Mutating an antibody Fv against a bacterial mRNA interferase

The starting design is an antibody Fv whose heavy-chain and light-chain loops sit against a helical stretch and neighboring loops of its target, a bacterial mRNA interferase.

Starting design: VH: QVQLQESGPGLVKPSETLSLTCTVSGFSISDDYWHWVRQAPGKGLEWLGVIQSPRYTHYNTPFTSRLTISVDTSKNQFSLKLSSVTAADTAVYYCARGRIPLPDHWGQGTLVTVSS VL: EIVLTQSPDFQSVTPKEKVTITCRASQSIEPLLHWYQQKPDQSPKLLIKHGKRLESGIPSRFSGSGSGTDFTLTINSLEAEDAATYYCQQGYSLSPTFGQGTKLEIK

Target: MNIKRGEVWLAALDPTIGSEIQKTRPVIVVSNDINNANNSVVSVIPITSNVTRILSFEVFIPAGVASLTKDSKAKTDQIRTLDKSRLVKRYGALPAVYTQQLNTALKLHLALP

Co-folded model of the target and the binder:
């Protein structure tokens, strides 16, 4: 399975608990490509179509980008490790403008310089 | 309602540094993306660069050696410096706000002429 | 660099006419194409974002469409105030580029 950073995949997120994003949803792979090539797990950021509020550590992604059918946002506060077997279908890759916004949002959320 | 206003000298001598400041009102300069775009007389629009201080700066490739964009959060301002100017740098310079790369609010523009 | 080529460069138009302006990108950028209006001695004004999204306060006679590399701005019933230069802009790369512009004048 060839998984690269910045790719959007449909992923099975259940089981979950509490306020964790659940169900099968698009996710963005954010782990580095050395990890993605060599390990059984990846780090991902879930995508939701609930865009009524966009926080500073969230990234808006309009419909049509990476084959998403609805206006969406990436929630960096829901960053999660997944086994690669949870990734069921590749939607596409984010343009650099969105991976750059995601990098900035991750730094903000994780309190990194 | 965000408002942007460019200020700086309207005339710059060749080989010197062009300096402009954009004053932002009605919105905090922190946590957003701030652009410089220029337009030579009778020509189209040319994007110069963007800053989201302190985490991100990106300059258009032809300008990477000459361009500096910076932010002064205490004054709610961001600035452009373009070194070693020539007549080809004569243009109306606009500052703008917006998520990268989508400038959605623009200043009025200021003409800068490079002439001896 | 992503090159945007607009067509036509210039068009003389009659009020109430339907006007179309095209923008062709050198690579696929869908939906990351935006349209601006610029009147003489004014700054550009965002009309349409993300291919088809009308910006707040812009009249409904303006619409955008297109896919992949080919995008269209449509003015369904031209008004005299629509005489301006129109630019497309790609938001796909970290360095946005603009089309060369399309000037609309009233006959």
């Amino acid at each position: 399975m060839n998984i690269k950073r910045g790719e959007v995949w449909l992923a099975a997120l259940d089981p979950t608990i509490g306020s964790e994003i659940q169900k099968t949803r698009p996710v963005i792979v954010v782990s580095n490509d050395i990890n993605n090539a060599n390990n059984s797990v990846v780090s991902v950021i879930p995508i939701t179509s609930n865009v009524t509020r966009i926080l500073s550590f969230e990234v808006f992604i309009p419909a049509g980008v990476a084959s998403l059918t609805k206006d969406s946002k990436a929630k960096t506060d829901q960053i999660r490790t997944l086994d690669k077997s949870r990734l069921v279908k590749r939607y596409g890759a984010l343009p650099a403008v969105y991976t750059q916004q995601l990098n900035t949002a991750l730094k903000l959320h994780l309190a990194l310089p | 309602q965000v408002q942007l206003q460019e200020s700086g000298p309207g005339l710059v001598k060749p080989s010197e540094t062009l300096s402009l400041t954009c004053t932002v009102s009605g919105f905090s300069i922190s946590d957003d993306y701030w652009h410089w775009v220029r337009q030579a007389p009778g020509k189209g629009l040319e994007w110069l660069g963007v800053i989201q201080s302190p985490r991100y700066t990106h300059y258009n490739t032809p300008f990477t050696s000459r361009l500096t964009i910076s932010v002064d959060t205490s004054k709610n301002q961001f600035s452009l410096k373009l070194s070693s100017v020539t007549a080809a740098d004569t243009a109306v310079y606009y500052c703008a706000r917006g998520r990268i790369p989508l400038p959605d609010h623009w200043g009025q523009g200021t003409l800068v002429t490079v002439s001896s | 660099e992503i090159v945007l080529t607009q067509s036509p460069d210039f068009q003389s138009v009659t009020p109430k006419e339907k006007v179309t302006i095209t923008c062709r990108a050198s690579q696929s950028i869908e939906p990351l194409l935006h349209w601006y209006q610029q009147k003489p001695d004014q700054s550009p004004k965002l009309l349409i974002k993300h291919g088809k999204r009308l910006e707040s306060g812009i009249p409904s006679r303006f619409s955008g469409s297109g896919s992949g590399t080919d995008f269209t701005l449509t003015i369904n019933s031209l008004e005299a105030e629509d005489a301006a230069t129109y630019y497309c802009q790609q938001g796909y790369s970290l360095s946005p580029t603009f089309g060369q512009g399309t000037k609309l004048e009233i006959k």

Residues are numbered sequentially along each chain, not by an antibody scheme. The heavy chain lies along the target helix from Val97 to Lys107. The light chain covers the start of that helix, around target Pro95, and reaches target loop residues from Pro62 to Asp71. All structures and outcomes here are computed predictions, plausible but unconfirmed by measurement. Each round mutates the template, meaning the best design so far, and is compared with it.

1. Is there any predicted binding penalty from light-chain Arg53 to His? Yes, a penalty. Arginine forms a salt bridge with target Asp71, which histidine only grazes. A shorter, mostly neutral side chain is probably a poor partner for that carboxylate. The starting design remains the template.

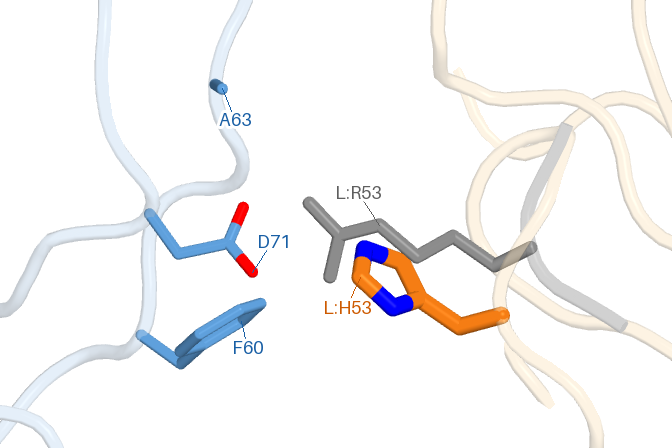
Light-chain Arg53 to His, with the old side chain in gray, the new one in orange, and target Phe60, Ala63 and Asp71 in blue. These views use one predicted model apiece and draw its polar contacts as dashes; the text counts only contacts that most of the models share.

2. Is light-chain Ser93 to Gly positive, negative or null for predicted affinity? Null, most likely. Both residues merely brush target Val97. Heavy-chain Ile100 loses its packing against target Gln100 and Gln101, at no evident overall cost. The mutation is not kept.

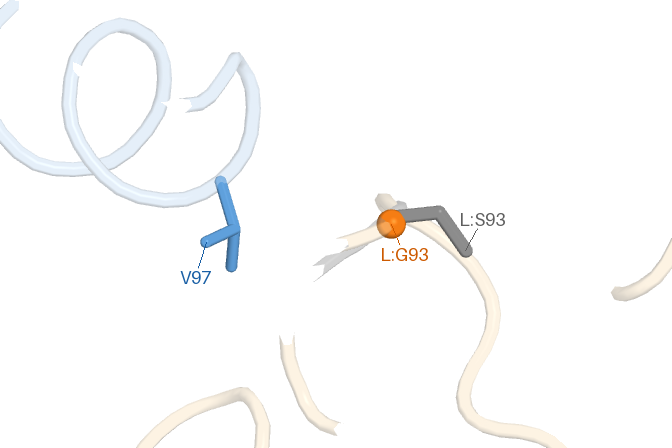
Light-chain Ser93 to Gly, beside target Val97.

3. How does predicted affinity change with light-chain Arg53 to Lys? It rises. Lysine keeps the positive charge and the salt bridge with target Asp71, so the contacts do not explain its advantage. Lys53 enters the template.

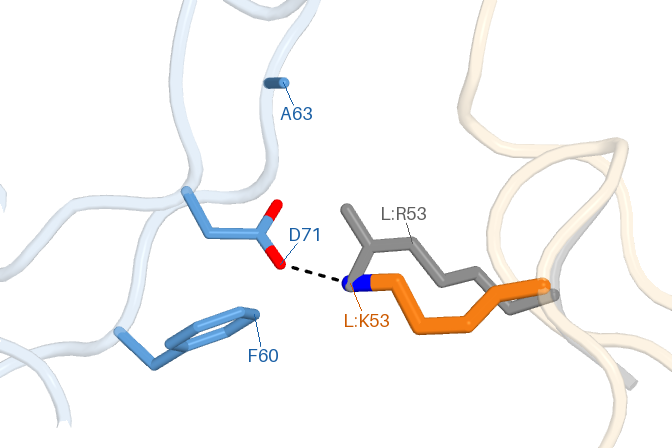
Light-chain Arg53 to Lys, with target Phe60, Ala63 and Asp71.

4. Does light-chain Tyr92 to Ile weaken the modelled interaction? Yes, greatly. Tyrosine rests against target Pro95, while the isoleucine variant cannot be placed reliably on the target. Aromatic rings often stack well on proline, and a branched aliphatic group may be a poor substitute. Tyr92 stays.

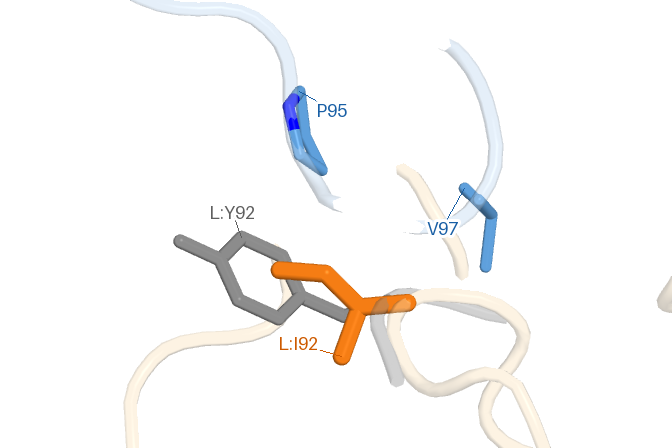
Light-chain Tyr92 to Ile, near target Pro95 and Val97.

5. Is any binding penalty expected from heavy-chain Pro101 to Tyr? Yes, a large one. Proline lies against target Val97, and with tyrosine the complex has no dependable arrangement. The bulky ring may not fit this part of the loop. The template is unchanged.

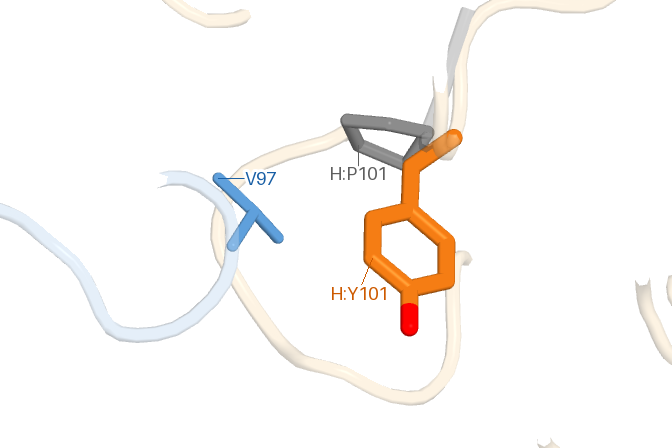
Heavy-chain Pro101 to Tyr, beside target Val97.

6. Does heavy-chain Tyr56 to Gly rate as positive, negative or null for predicted affinity? Strongly negative, most likely. Glycine removes the side chain that packs against target Gln100, and the binder's position becomes uncertain. Lost contact surface and a looser loop could both contribute. Tyr56 is retained.

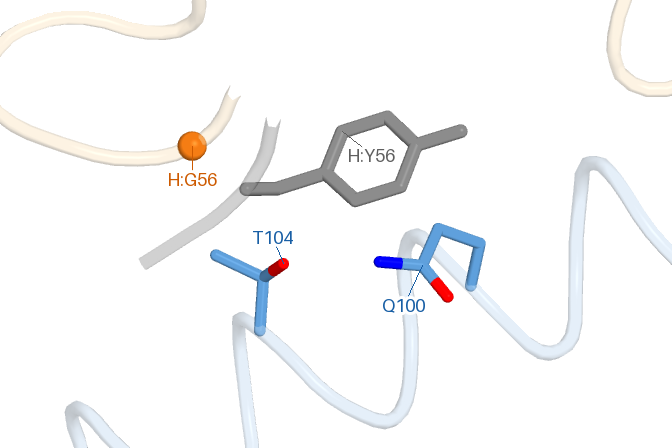
Heavy-chain Tyr56 to Gly, with target Gln100 and Thr104.

7. What happens to predicted affinity with heavy-chain Arg55 to Trp, light-chain Glu30 to Asn and light-chain Lys53 to His? It falls sharply. In the template, Arg55 lies across target Thr104, Lys107 and Leu108, Lys53 pairs with target Asp71, and Glu30 has no lasting contact. The variant gives no trustworthy complex. Round 1 makes histidine a suspect, but the three effects cannot be separated, and all three mutations are dropped.

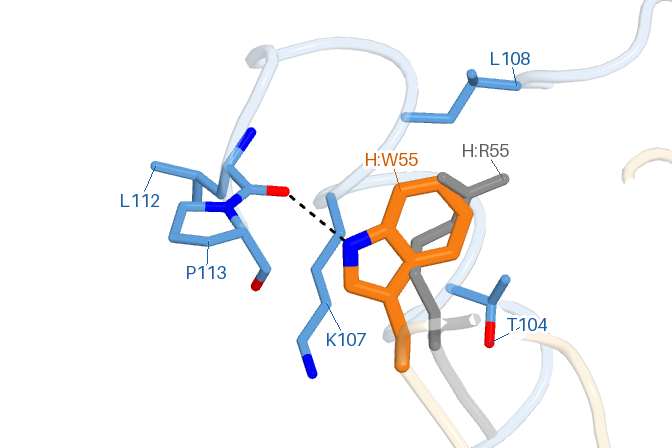
Heavy-chain Arg55 to Trp, with target Thr104, Lys107, Leu108, Leu112 and Pro113.

8. Does light-chain Leu94 to Tyr weaken the predicted interaction? Yes, severely. Leucine nestles against target Ala96, Val97 and Gln100, whereas tyrosine leaves the binding geometry unresolved. Its longer, rigid side chain may crowd the start of the helix. Leu94 stays.

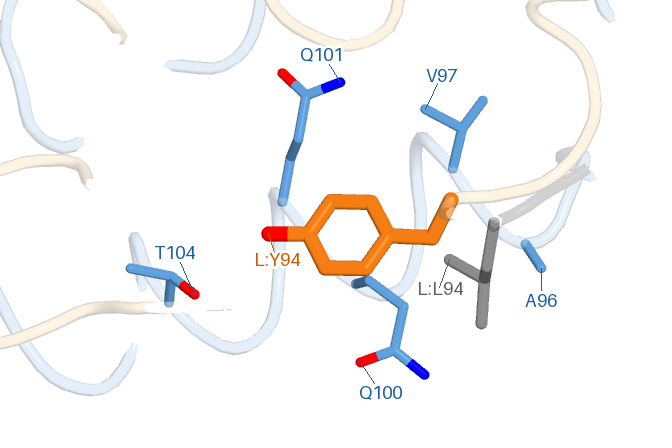
Light-chain Leu94 to Tyr, with target Ala96, Val97, Gln100, Gln101 and Thr104.

9. Does light-chain Tyr92 to Asn carry any predicted binding penalty? Yes, a steep one. The ring that covers target Pro95 is gone, and no convincing placement emerges. A small polar residue fails here as isoleucine does, suggesting that the aromatic face matters. The template stands.

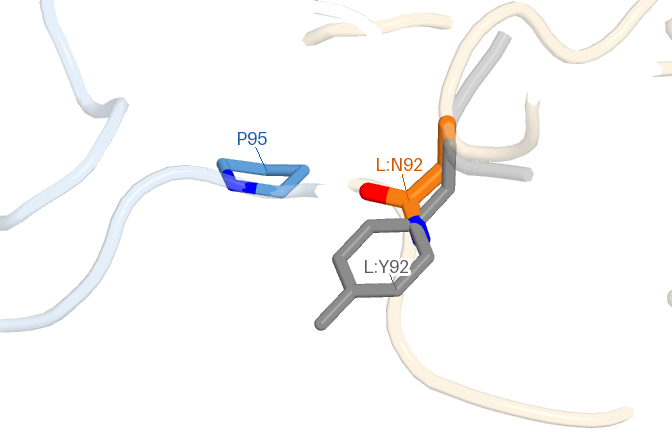
Light-chain Tyr92 to Asn, beside target Pro95.

10. Are heavy-chain Arg99 to Pro, heavy-chain Ile100 to Pro and light-chain Tyr92 to Phe together positive, negative or null for computed affinity? Very negative, most likely. Pro99 loses arginine's faint contacts with target Ile54, Leu55, Glu58, Val59 and Gln101. Pro100 keeps the backbone hydrogen bond to target Gln101, but not isoleucine's packing on target Gln100 and Gln101. Phe92 still covers target Pro95, so the loop-stiffening prolines are the likelier cause, though this is unproven. None is kept.

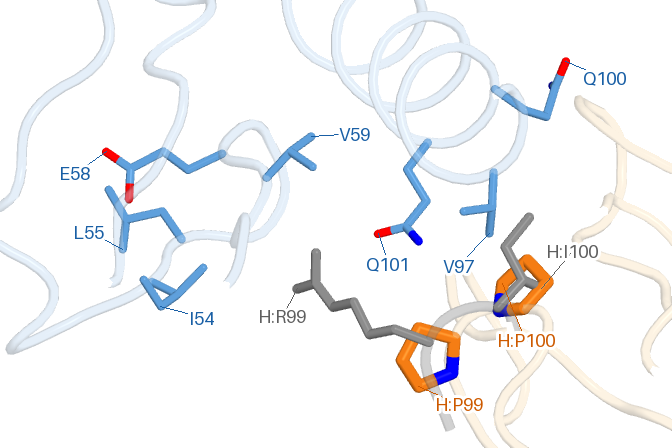
Heavy-chain Arg99 to Pro and Ile100 to Pro, with target residues including Ile54, Glu58, Gln100 and Gln101.

11. How does predicted affinity respond to heavy-chain Tyr33 to Phe, heavy-chain Pro101 to Gly and light-chain Gly91 to Ser? It falls. Lacking the hydroxyl, Phe33 gives up a hydrogen bond to target Thr104 and leans on target Gln101 instead. Gly101 loses proline's contact with target Val97, which Ser91, like glycine before it, only skims. Heavy-chain Ile100 gains packing on that valine but loses its backbone hydrogen bond to target Gln101, and heavy-chain Arg55 stops packing against target Lys107. The lost hydrogen bonds may explain part of the decline. The set is discarded.

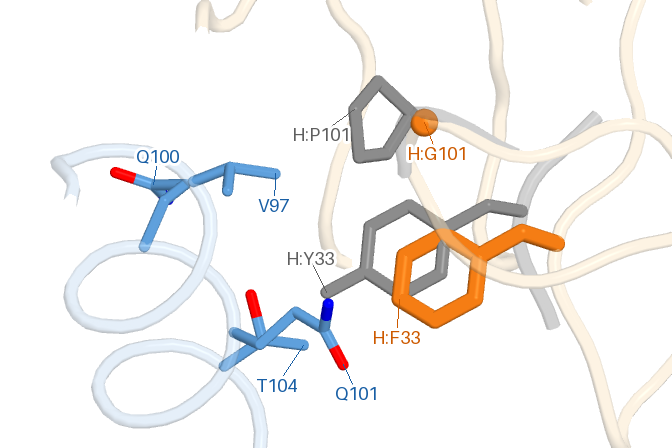
Heavy-chain Tyr33 to Phe and Pro101 to Gly, with target Val97, Gln100, Gln101 and Thr104.

12. Do heavy-chain Ile100 to Asn, light-chain Pro31 to Tyr and light-chain Tyr92 to Val weaken the modelled interaction? Yes, by a wide margin. Three packing sites change at once: Ile100 on target Gln100 and Gln101, Pro31 on target Gly64 and Val65, and Tyr92 on target Pro95. The resulting complex is too uncertain to interpret. Losing the ring at 92 could be enough, given rounds 4 and 9, so little is learned about the other two. The template is unchanged.

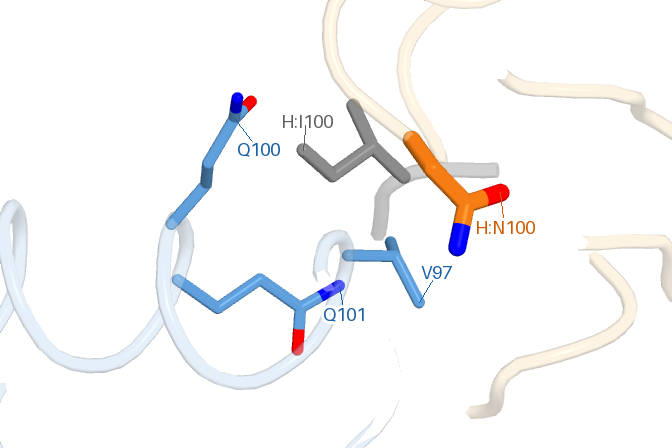
Heavy-chain Ile100 to Asn, with target Val97, Gln100 and Gln101.

13. Is there any predicted binding penalty from heavy-chain Arg55 to Leu, Ile100 to Leu and Pro101 to Glu? None; it's a bonus. Leu55 still meets target Thr104 and Lys107, though not Leu108. Leu100 packs on target Val97 as well as Gln100 and Gln101, but without the backbone hydrogen bond. Glu101 keeps contact with target Val97, adds packing on Tyr98, and hydrogen-bonds to Tyr98 and Gln101. Light-chain Leu94 loses its packing on target Gln100. The new polar contacts plausibly outweigh the losses, although no mutation is tested alone. All three join the template.

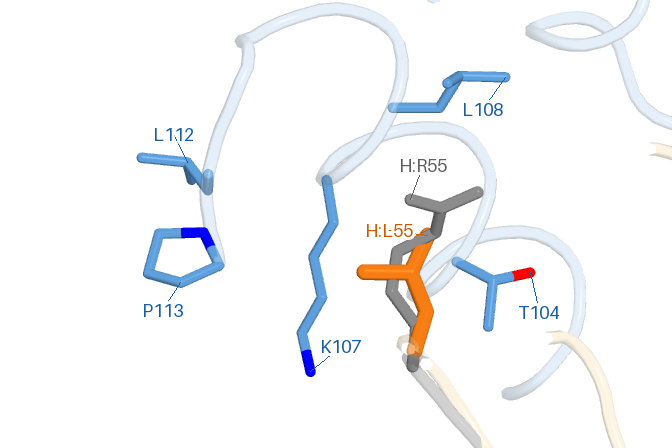
Heavy-chain Arg55 to Leu, with target Thr104, Lys107, Leu108, Leu112 and Pro113.

14. Is the combination of heavy-chain Tyr33 to Arg, heavy-chain Leu55 to Asp and light-chain Ser93 to Ala positive, negative or null for expected affinity? Negative, most likely. Arg33 hydrogen-bonds to target Gln101, replacing tyrosine's packing there and its hydrogen bond to target Thr104. Asp55 loses leucine's packing on target Thr104 and Lys107 and just reaches Pro113, perhaps because it offers too little nonpolar surface. Position 93 still only brushes target Val97, while light-chain His50 loses packing on target Phe60. These mutations are left behind.

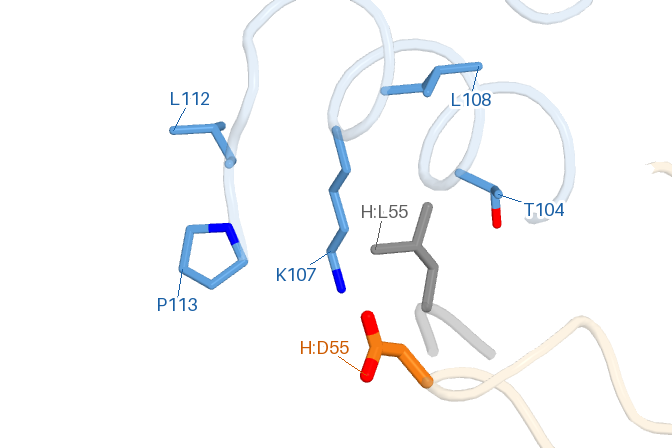
Heavy-chain Leu55 to Asp, with target Thr104, Lys107, Leu108, Leu112 and Pro113.

15. What change in predicted affinity follows light-chain Gly91 to Leu? It falls steeply. Glycine makes only glancing contact with target Val97, yet with leucine the binder has no well-defined position. The contacts do not explain this, and an effect on loop shape is one possibility. Gly91 stays.

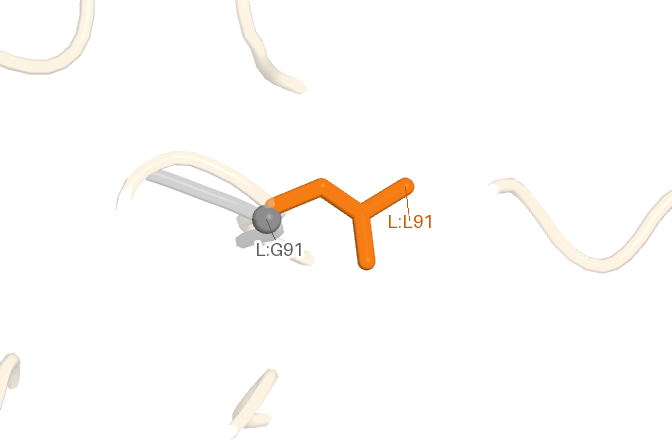
Light-chain Gly91 to Leu, with no target residue close enough to be drawn.

16. Do heavy-chain Glu101 to Asp, light-chain Gly91 to Tyr and light-chain Leu94 to Ile weaken the computed interaction? Yes, they weaken it. Asp101 keeps the contacts with target Val97 and Tyr98 but loses the hydrogen bond to Gln101, probably because it is shorter. Ile94 stays on target Ala96 and trades Val97 for Gln100. Tyr91 lightly touches target Pro62, Val97 and Tyr98, so bulk alone cannot explain round 15. The template stands.

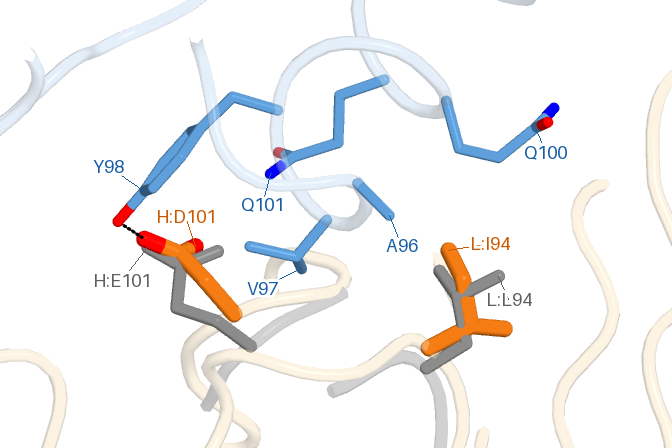
Heavy-chain Glu101 to Asp and light-chain Leu94 to Ile, with target Ala96, Val97, Tyr98, Gln100 and Gln101.

17. Is any binding penalty predicted for heavy-chain Leu100 to Ile, heavy-chain Glu101 to Pro and light-chain Lys53 to Arg? Yes, a large one. Ile100 regains its backbone hydrogen bond to target Gln101 but leaves Val97. Pro101 packs only on that valine, losing glutamate's contacts with target Tyr98 and Gln101. Arg53 keeps the salt bridge to target Asp71. Light-chain Leu94 recovers target Gln100, while heavy-chain Tyr33 and Arg99 lose packing on target Gln101 and Phe60, respectively. This variant is the starting design plus heavy-chain Leu55, suggesting that Leu55 alone does not account for round 13. The reversions are not kept.

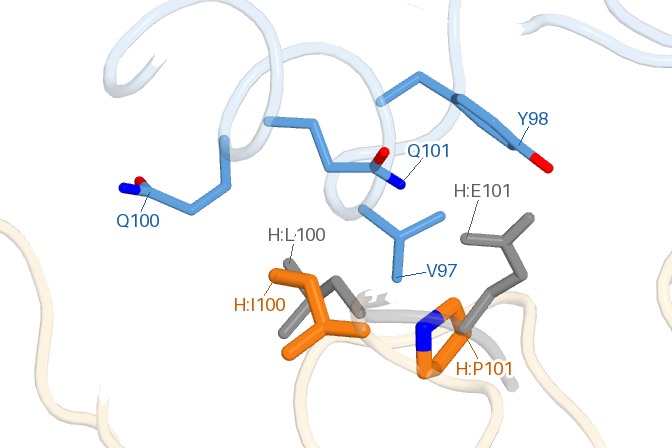
Heavy-chain Leu100 to Ile and Glu101 to Pro, with target Val97, Tyr98, Gln100 and Gln101.

18. Does heavy-chain Gln52 to Phe weaken the predicted interaction? No, the interaction tightens. Glutamine has no consistent target contact, whereas phenylalanine packs against target Thr104. Heavy-chain Tyr33 now packs there too, and heavy-chain Asp31 and Leu55 settle against target Leu108. In exchange, heavy-chain Leu100 and Glu101 lose packing on target Val97, and Glu101 loses its hydrogen bond to target Tyr98. Fuller coverage of the far end of the helix seems to outweigh those losses. Phe52 is kept.

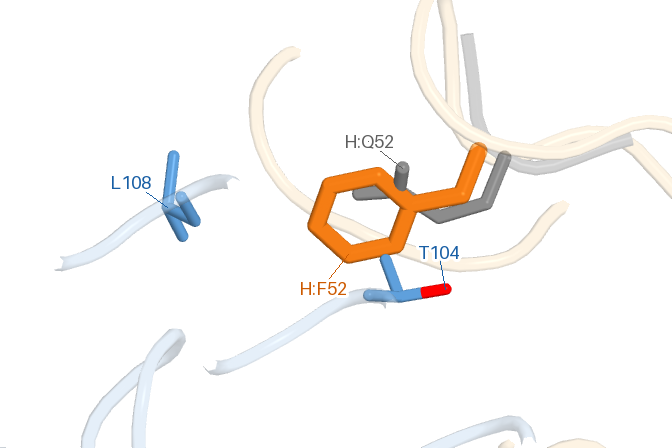
Heavy-chain Gln52 to Phe, with target Thr104 and Leu108.

The best design overall comes from round 18. It carries heavy-chain Gln52 to Phe, Arg55 to Leu, Ile100 to Leu and Pro101 to Glu, plus light-chain Arg53 to Lys. It is predicted to bind far better than the starting design, and its interface is modelled with confidence.

Final design: VH: QVQLQESGPGLVKPSETLSLTCTVSGFSISDDYWHWVRQAPGKGLEWLGVIFSPLYTHYNTPFTSRLTISVDTSKNQFSLKLSSVTAADTAVYYCARGRLELPDHWGQGTLVTVSS VL: EIVLTQSPDFQSVTPKEKVTITCRASQSIEPLLHWYQQKPDQSPKLLIKHGKKLESGIPSRFSGSGSGTDFTLTINSLEAEDAATYYCQQGYSLSPTFGQGTKLEIK

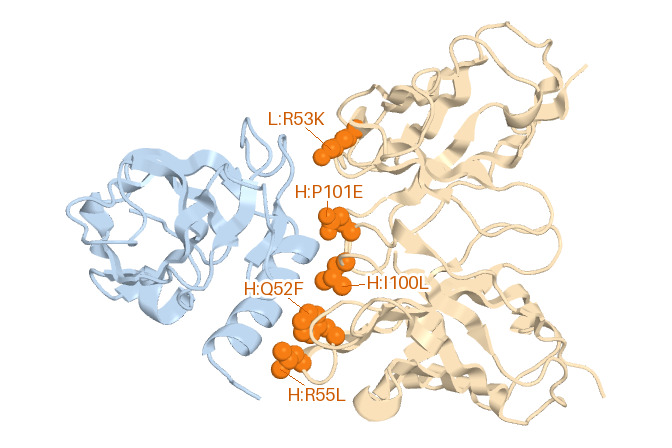
The whole final complex, with the target in pale blue, the binder in pale orange and the side chains that differ from the start as orange spheres.

What does this target want from a binder? The predictions favor close packing along its helix, supported by well-placed hydrogen bonds. On the heavy chain, they favor Phe52 against target Thr104, Tyr33 offering that threonine a hydroxyl, and Tyr56 against target Gln100. They also favor, as a group, heavy-chain Leu55 across target Thr104, Lys107 and Leu108, Leu100 against target Gln100 and Gln101, and Glu101, long enough to rest on target Tyr98 while hydrogen-bonding to Gln101.

On the light chain, the predictions favor an aromatic ring at 92 over target Pro95, leucine at 94 against the start of the helix, and glycine at 91. Light-chain Pro31, Leu32 and His50 cover the neighboring target patch from Phe60 to Val65. Lysine is the best residue tried at light-chain 53, although its salt bridge with target Asp71 is not among the final design's main contacts.

The predictions disfavor histidine at light-chain 53, leucine at 91, nonaromatic residues at 92 and tyrosine at 94, along with glycine at heavy-chain 56 and tyrosine at 101. Prolines at heavy-chain 99 and 100, aspartate or tryptophan at 55 and replacements for Tyr33 also look risky, though that evidence comes only from combined mutations.